A binder for this site has to satisfy several kinds of chemistry at once. The surface is built mostly from loops, in which arginines and aspartates lie close to hydrophobic side chains and exposed backbone. Covering the greasy parts is generally favorable, but any polar group buried along the way needs a partner to replace the water it loses. The target is type VI secretion system amidase effector protein 4 from Rhodobacterales, and the binder is a nanobody of 126 residues.

Target sequence: MPTFQTLWDNHPARTNVCDAAIFRNQCAMRMGDALTKSGVKIPMKGLRTCVGYNRNRFKDHAPGHIRAAQQLANVLKEQPTLLGAHVTCKVMTGSINDNIDTFKNNNGVVFIMNGWDQTDHIDVFNGTSLALKGGAATYRSKGTQVWFWKMT

Starting nanobody: QVQLQESGGGLVMTGGSLRLSCAVSGRTSRISAMAWFRQAPGKEREFVSGMNFVYRTTYSADSVKDRFTISRDKTKNTVYLQMNSLKPEDTAVYYCAASDEKDSDYLFYEGEYNYWGQGTQVTVSS

In silico complex, binder last:
Amino acid sequence: MPTFQTLWDNHPARTNVCDAAIFRNQCAMRMGDALTKSGVKIPMKGLRTCVGYNRNRFKDHAPGHIRAAQQLANVLKEQPTLLGAHVTCKVMTGSINDNIDTFKNNNGVVFIMNGWDQTDHIDVFNGTSLALKGGAATYRSKGTQVWFWKMT
Amino acid sequence: QVQLQESGGGLVMTGGSLRLSCAVSGRTSRISAMAWFRQAPGKEREFVSGMNFVYRTTYSADSVKDRFTISRDKTKNTVYLQMNSLKPEDTAVYYCAASDEKDSDYLFYEGEYNYWGQGTQVTVSS
Repeated sequence: MPTFQTLWDNHPARTNVCDAAIFRNQCAMRMGDALTKSGVKIPMKGLRTCVGYNRNRFKDHAPGHIRAAQQLANVLKEQPTLLGAHVTCKVMTGSINDNIDTFKNNNGVVFIMNGWDQTDHIDVFNGTSLALKGGAATYRSKGTQVWFWKMT
Repeated sequence: QVQLQESGGGLVMTGGSLRLSCAVSGRTSRISAMAWFRQAPGKEREFVSGMNFVYRTTYSADSVKDRFTISRDKTKNTVYLQMNSLKPEDTAVYYCAASDEKDSDYLFYEGEYNYWGQGTQVTVSS
């Protein structure tokens, strides 16, 4: 089971981990990479990945990146103990800002549902700085729902 | 359910043009991406051109990107493929495909699409 600090340190921030000419939204790829590097064994059944992608266009590509933020969030909601022995998933309406008391001073994983029309975001969140490692400060006002897994 | 019907295929001379249409019916509000694929006799089906509706981006195979243009008429629930400067190697059955998944940006991958049309024949003669 990872600590928050290990997961944060392994998260590649805004670095592309797959071919950005093809995969515009890489937040799930980045989060899956961070979880895997942190020793989390993600249940992969039914997850959409970059399977079949040709490494000739992105030489350092590691196959099997998770592409869908909602699918990864669903896995973590079903098995929140992947993130720690007592971790639970809190589902809230609105944005991080709408639910700021839950987020301020609390570290963990966050899922922002439909913040960009049909586009979602999943990330690591530092509650002291209110920072998303793979996102911008404006993300805190986005989404129709936000899910949070508080970690230590 | 989503149903796709291609039209506009036919016989055309080298250098000519065709416009293919893909009429979309059923639960169309959930469609996030659409693409054209083609299959020539004895060959594997290959990607031609695709569009992500969320990001409003397009991607076309290198062999056609200067000649083919994908477009959408949202009011008619129709996607088009404008094919100019046609060559005999463009002869194929052309298929329309659609995805209703979020994050459908893997446009050239056949596995991205869960709805497929029946195909329309394009024949380019000299």

Every structure and binding outcome here comes from prediction, and none has been measured. Residues are numbered sequentially along each chain, not by an antibody scheme. The starting design meets the target through its CDR2 and CDR3 loops and serves as the first running best. Each trial makes one swap in the running best, and the swap is carried forward only if it improves the prediction.

## Trial 1: Glu101 to Ile

Swapping Glu101 to Ile leaves the nanobody a weaker predicted binder. In the starting design, this CDR3 glutamate rests against target Arg48. With isoleucine there, the complex cannot be modelled reliably, so the new contacts are unknown. A branched hydrocarbon is plausibly a poorer neighbor for arginine than a flexible acid, although the glutamate forms no salt bridge. Glu101 stays.

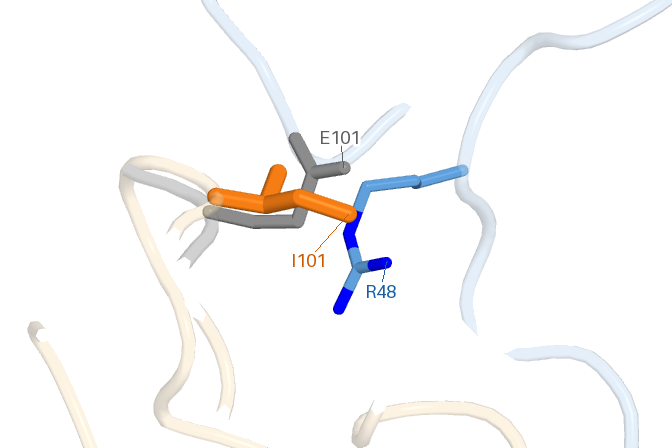
Glu101 to Ile beside target Arg48, with the old side chain in gray, the new one in orange and the target in blue. Each close-up shows one of several predicted models, with close polar atoms joined by dashes; the text follows the consensus of the predictions, so the two can differ.

## Trial 2: Tyr106 to Asp

Our model estimates that Tyr106 to Asp greatly diminishes binding. This CDR3 tyrosine lies against target Phe23, Cys50, Val51, Tyr53 and Arg67, and it hydrogen bonds to the backbone of Val51 and Tyr53. The variant finds no dependable binding position. Aspartate might seem a good partner for Arg67, but the patch is largely nonpolar, and burying a short, charged side chain there probably costs too much.

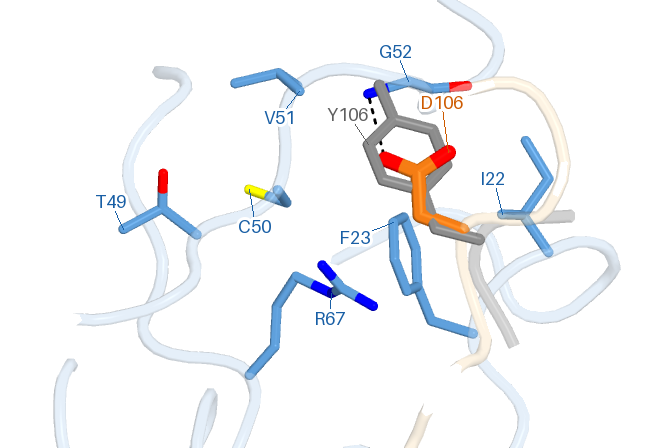
Tyr106 to Asp among target residues including Phe23, Cys50, Val51 and Arg67.

## Trial 3: Asp105 to Trp

With Asp105 to Trp in place, the binder is predicted to fall far short of the running best. The CDR3 aspartate touches target Phe23, hydrogen bonds to the backbone of Arg24 and forms a salt bridge with Arg67. How the variant would dock is uncertain. Tryptophan has neither the charge nor the acceptor oxygens and needs much more room, any of which could account for the loss.

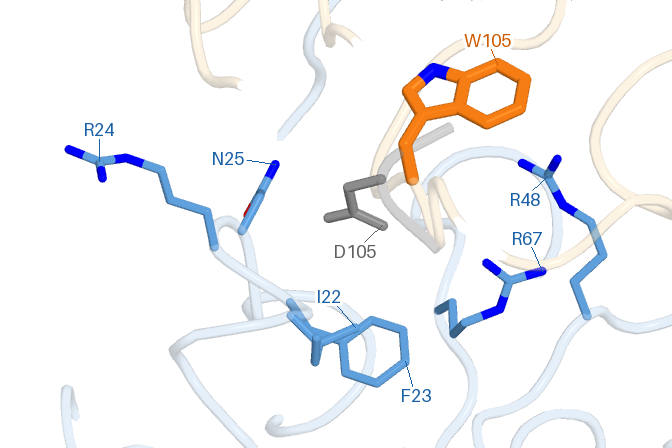
Asp105 to Trp, with nearby target residues including Phe23, Arg24 and Arg67.

## Trial 4: Glu112 to Asp

The swap under evaluation is Glu112 to Asp, and the result is a much looser predicted binder than the running best. Glu112, in CDR3, forms salt bridges with target Arg48 and Arg67. Aspartate keeps the charge but is shorter by a methylene group, and the variant yields no trustworthy complex. The likely lesson is that the acid must be long enough to reach these arginines.

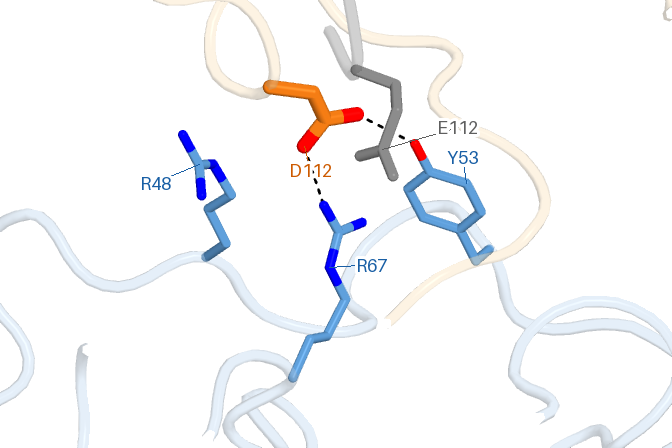
Glu112 to Asp beside target Arg48, Tyr53 and Arg67.

## Trial 5: Tyr106 to Phe

Introducing Tyr106 to Phe lowers the binder's predicted affinity. Phenylalanine retains the ring but lacks the hydroxyl, so its side chain cannot hydrogen bond to the backbone of target Val51 and Tyr53. Its placement on the target is unresolved. The penalty is milder than with aspartate, which suggests that the nonpolar ring and the hydroxyl both contribute.

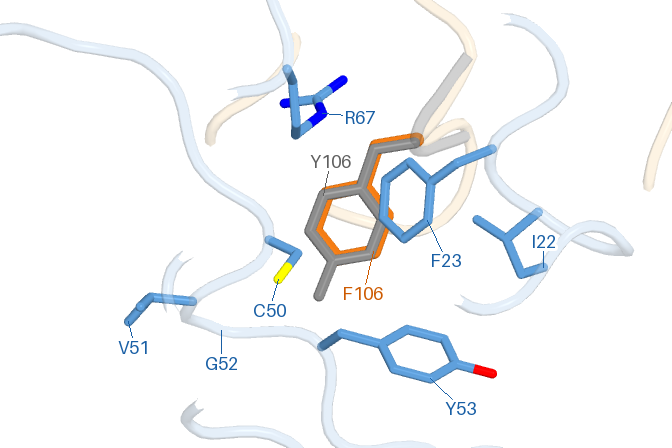
Tyr106 to Phe among target residues including Phe23, Val51, Tyr53 and Arg67.

## Trial 6: Tyr106 to Ser

Changing Tyr106 to Ser leaves a far weaker binder in the prediction. Serine offers a hydroxyl without the ring, and no convincing arrangement of the complex emerges. It is probably too short to reach the target backbone as tyrosine does, and too polar to suit the surface around target Phe23 and Tyr53. Tyr106 is retained.

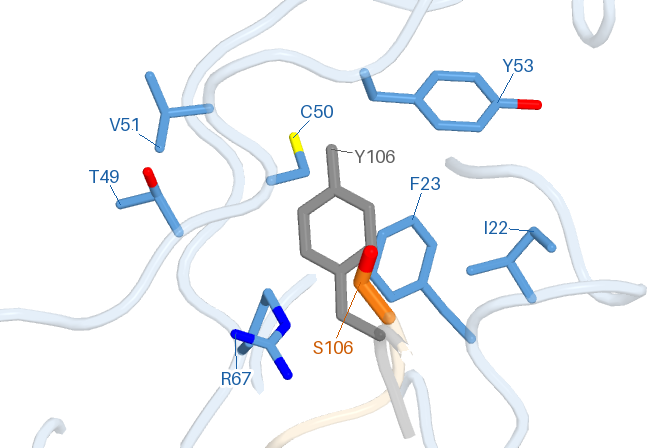
Tyr106 to Ser, laid onto the earlier design's pose, near target Phe23, Val51, Tyr53 and Arg67.

## Trial 7: Ser104 to Gln

By our model's estimate, Ser104 to Gln sharply reduces binding. This CDR3 serine only grazes target Arg48 and Arg67, and the variant cannot be placed with confidence, so the contacts do not explain a loss this large. One possibility is that the loop needs a small residue here to hold its shape.

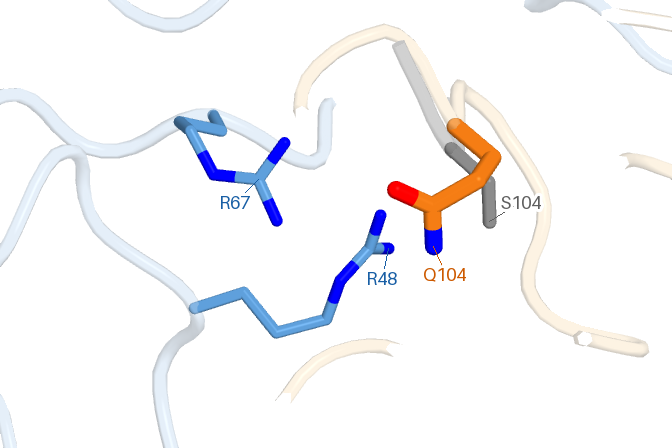
Ser104 to Gln beside target Arg48 and Arg67.

## Trial 8: Phe108 to Trp

With Phe108 to Trp in place, the binder is expected to underperform the running best by a wide margin. The CDR3 phenylalanine sits against target Ile22 and Tyr53, whereas the tryptophan variant has no well-defined fit. Both side chains are aromatic, so the larger ring system may simply exceed the available space. The starting design remains the running best.

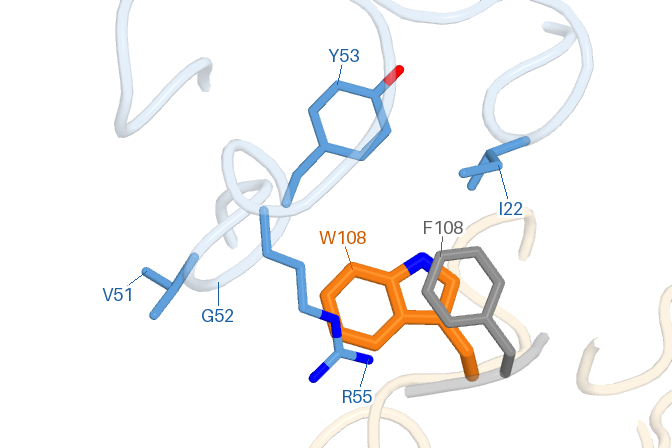
Phe108 to Trp near target residues including Ile22, Val51 and Tyr53.

## Trial 9: Val54 to Gly

Here the swap is Val54 to Gly, and the result is a tighter predicted binder than the running best. Valine, in CDR2, leans on target Gln118, while glycine only brushes Trp116, Asp117 and Thr119. The larger changes occur around it. Binder Ser32 now meets target Gln118, and binder Tyr55 leaves target Arg24 for Trp116 and Thr119. Binder Lys102 loses its packing against target Asp120, and binder Asp103 loses its hydrogen bond to target Asn25.

Removing the side chain, or freeing the backbone, may let the neighboring residues settle against the target loop from Trp116 to Thr119. Gly54 is carried forward in the new running best.

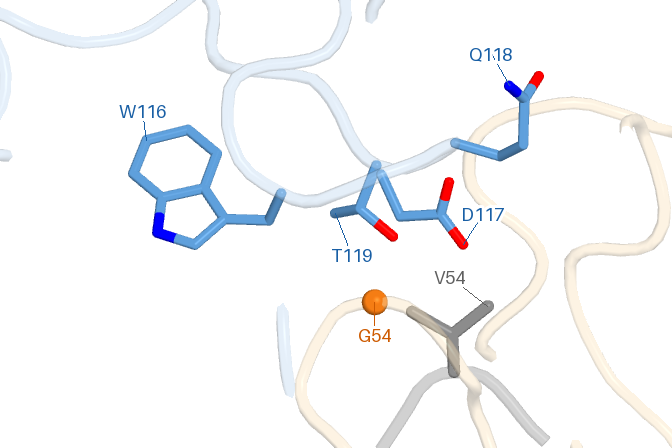
Val54 to Gly beside target Trp116, Asp117, Gln118 and Thr119.

## Trial 10: Tyr55 to Thr

Introducing Tyr55 to Thr steeply lowers the computed affinity. In the running best, this CDR2 tyrosine lies against target Asn25, Trp116 and Thr119. The threonine variant gives no reliable picture of the interface. A short, branched side chain probably cannot span the surface that the ring covers, and Tyr55 stays.

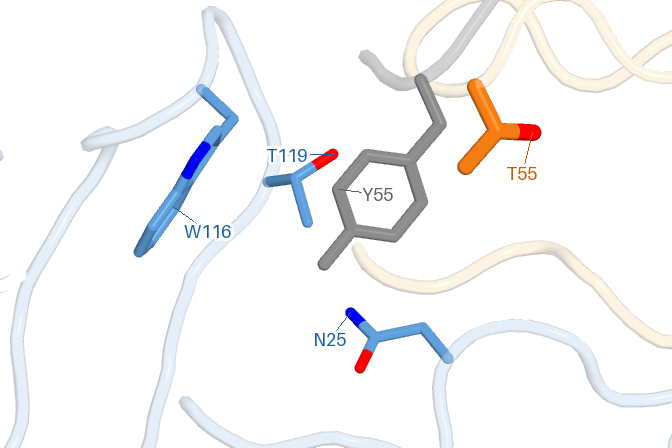
Tyr55 to Thr beside target Asn25, Trp116 and Thr119.

## Trial 11: Phe108 to Ile

Swapping Phe108 to Ile makes the nanobody a stronger predicted binder. By this stage the phenylalanine packs only against target Ile22, and isoleucine preserves that contact. Elsewhere, binder Tyr106 loses its hydrogen bond to the backbone of target Val51, so the contacts alone do not explain the gain. Taken with the tryptophan result, it suggests that a compact hydrophobic side chain fits better than a broad ring. Ile108 joins Gly54 in the running best.

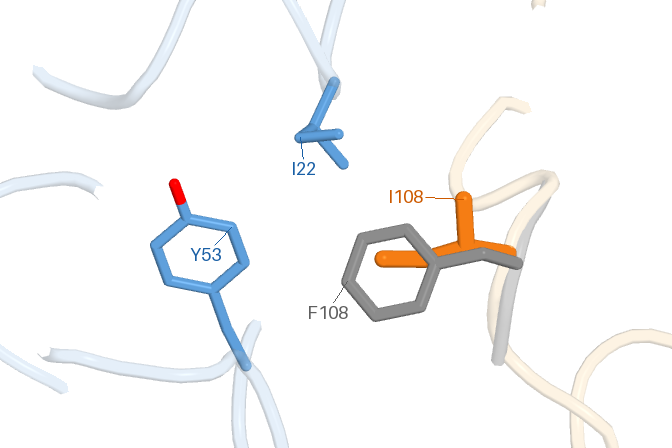
Phe108 to Ile beside target Ile22 and Tyr53.

## Trial 12: Glu101 to Pro

Our model estimates that Glu101 to Pro severely weakens binding. The glutamate now makes only glancing contact with target Arg48, yet the proline variant has no settled position on the target. So slight a contact hardly explains the result. Proline removes the charge, as isoleucine does, but it also restricts the backbone and lacks an amide hydrogen, which may distort CDR3.

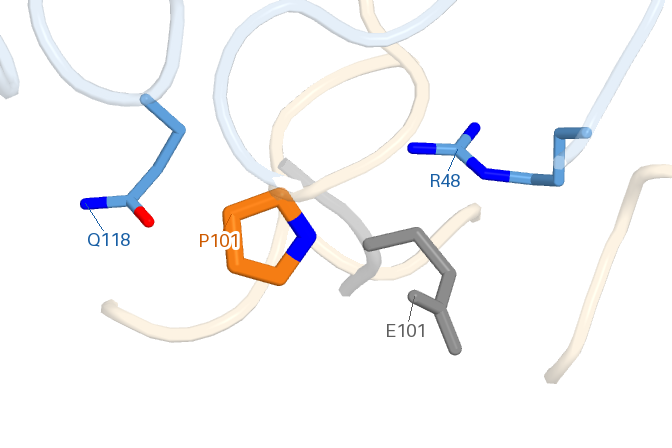
Glu101 to Pro, laid onto the earlier design's pose, with target Arg48 and Gln118.

## Trial 13: Tyr59 to Arg

With Tyr59 to Arg in place, the binder is predicted to trail far behind the running best. This CDR2 tyrosine covers target Ala21 and Ile22, and arginine keeps only Ile22. Binder Ser32, Tyr55 and Lys102 also lose their packing with target Gln118, Trp116 and Gln70, respectively.

Other contacts appear: binder Glu101 and Asp103 engage target Arg48, and binder Asp105 regains a salt bridge to target Arg67 that the running best lacks. These evidently do not compensate. The flat, neutral ring may help seat the whole binder in a way that a flexible cation cannot.

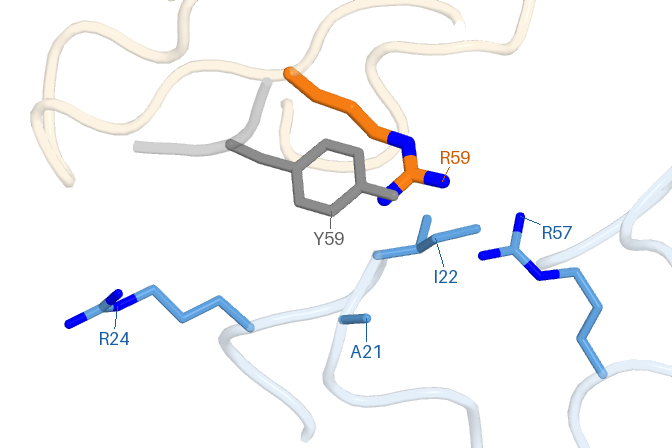
Tyr59 to Arg with target Ala21, Ile22, Arg24 and Arg57.

## Trial 14: Thr58 to Asp

This trial evaluates Thr58 to Asp, and the modelled binder holds the target more loosely than the running best does. The CDR2 threonine skims target Arg24, while aspartate makes no consistent contact with the target. Binder Thr57 comes to rest on Arg24, and binder Tyr106 recovers its hydrogen bond to the backbone of target Val51. These gains leave the decline unexplained, but the trial shows that an acid placed near an arginine need not pair with it.

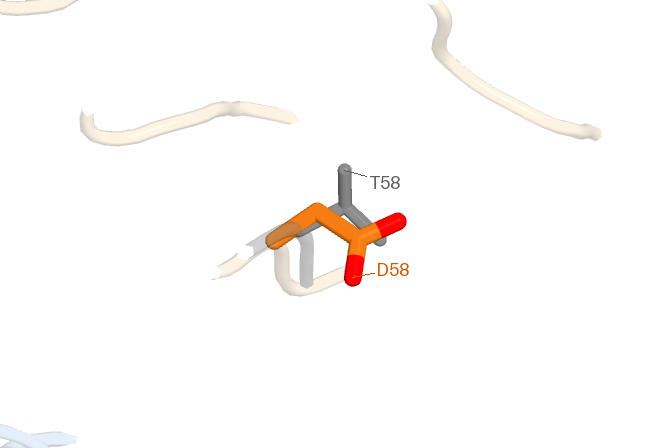
Thr58 to Asp, with no target residue close enough to be drawn.

## Trial 15: Asn52 to Glu

Introducing Asn52 to Glu keeps the predicted affinity about the same. The CDR2 asparagine scarcely reaches target Thr119, whereas the longer glutamate hydrogen bonds to it. Meanwhile, binder Asp105 trades its hydrogen bond to the backbone of target Arg24 for a salt bridge with Arg67. The gains may only balance that lost bond and the cost of stripping water from a carboxylate. The swap is not kept.

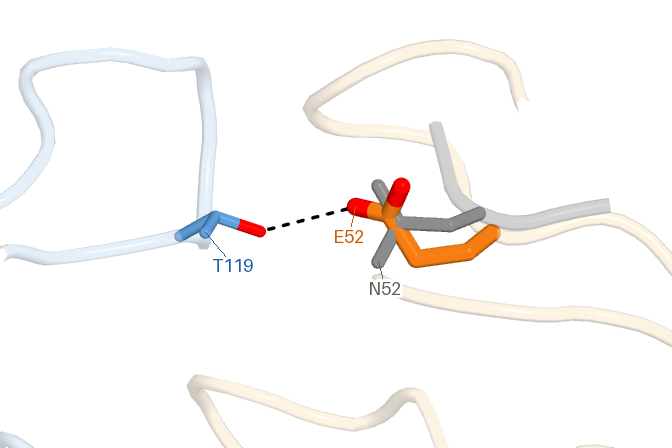
Asn52 to Glu beside target Thr119.

## Trial 16: Tyr106 to Ala

Changing Tyr106 to Ala leaves a weaker binder by computation. In the running best, the tyrosine contacts target Ile22, Phe23, Tyr53 and Arg67 and hydrogen bonds to the backbone of Tyr53. Alanine still touches Phe23 and Tyr53 but gives up the rest, which probably explains the decline. A methyl group may suit this patch better than serine or aspartate, although those swaps were made in the starting design, so the comparison is indirect.

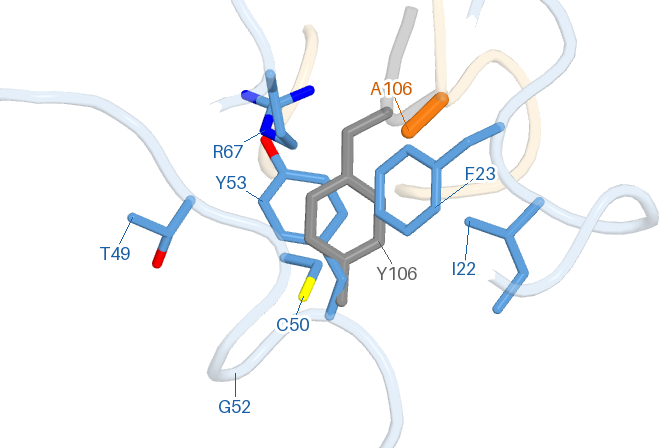
Tyr106 to Ala among target residues including Ile22, Phe23, Tyr53 and Arg67.

## Trial 17: Ser32 to Ala

By our model's estimate, Ser32 to Ala makes no appreciable difference to binding. Either residue at this CDR1 position rests against target Gln118. The contact therefore seems not to depend on the serine hydroxyl. With nothing gained, Ser32 stays.

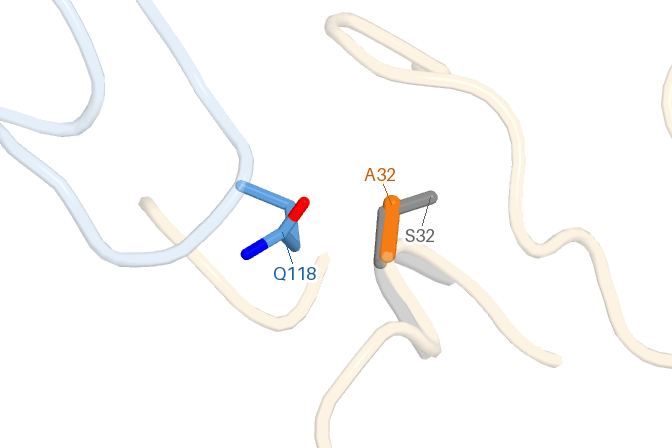
Ser32 to Ala beside target Gln118.

## Trial 18: Asp103 to Gly

With Asp103 to Gly in place, the binder is predicted to perform far below the running best. This CDR3 aspartate nestles against target Ala68, Ala69 and Asp120 and hydrogen bonds to the backbone of Ala69, Gln70 and Asp120. Its own backbone pairs with that of target Gln118.

The glycine variant cannot be docked with any certainty. Backbone amides at the start of a helix are classic partners for a carboxylate, and target Ala69 and Gln70 appear to offer such a site, attractive enough to offset the like charge of nearby Asp120. Glycine removes that anchor and may also loosen the loop.

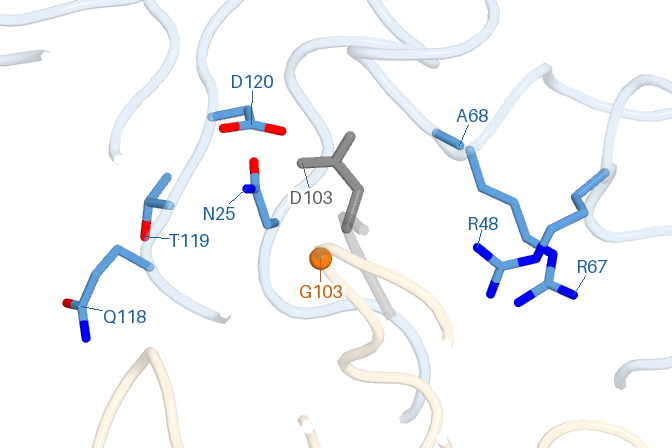
Asp103 to Gly among target residues including Ala68, Gln118, Thr119 and Asp120.

## What the target asks of a binder

The best design overall carries Val54 to Gly and Phe108 to Ile. It is predicted to bind far better than the starting design, and its interface is modelled with moderate confidence.

Final nanobody: QVQLQESGGGLVMTGGSLRLSCAVSGRTSRISAMAWFRQAPGKEREFVSGMNFGYRTTYSADSVKDRFTISRDKTKNTVYLQMNSLKPEDTAVYYCAASDEKDSDYLIYEGEYNYWGQGTQVTVSS

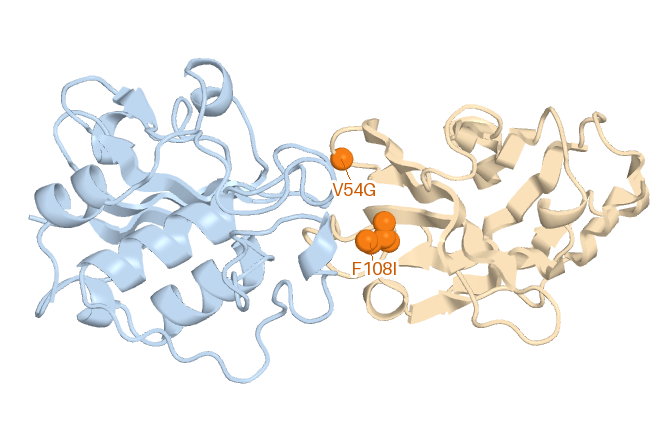
The whole final complex, with the target in pale blue, the binder in pale orange and the side chains that differ from the start as orange spheres.

The predictions favor an interface carried mainly by CDR3, with its acids precisely placed. Binder Asp103 meets the target backbone at Ala69, Gln70 and Asp120, and binder Asp105 does so at Arg24 and Asn25. Position 112 appears to need the full length of glutamate to reach target Arg48 and Arg67. Binder Lys102 pairs with target Asp120 and Asn114, though no trial tests it.

For the less polar surfaces, the predictions favor tyrosine at binder position 106 against target Ile22, Phe23 and Tyr53, at position 55 against Trp116 and Thr119, and at position 59 against Ala21 and Ile22. They prefer less bulk nearby, with glycine at 54 and a compact hydrophobic residue at 108. Alanine at 32 and glutamate at 52 are tolerated without benefit.

The swaps to avoid, on this computed evidence, are those that shorten or remove the CDR3 acids, replace the interface tyrosines, add bulk at binder positions 104 or 108, or put proline at 101 or aspartate at 58.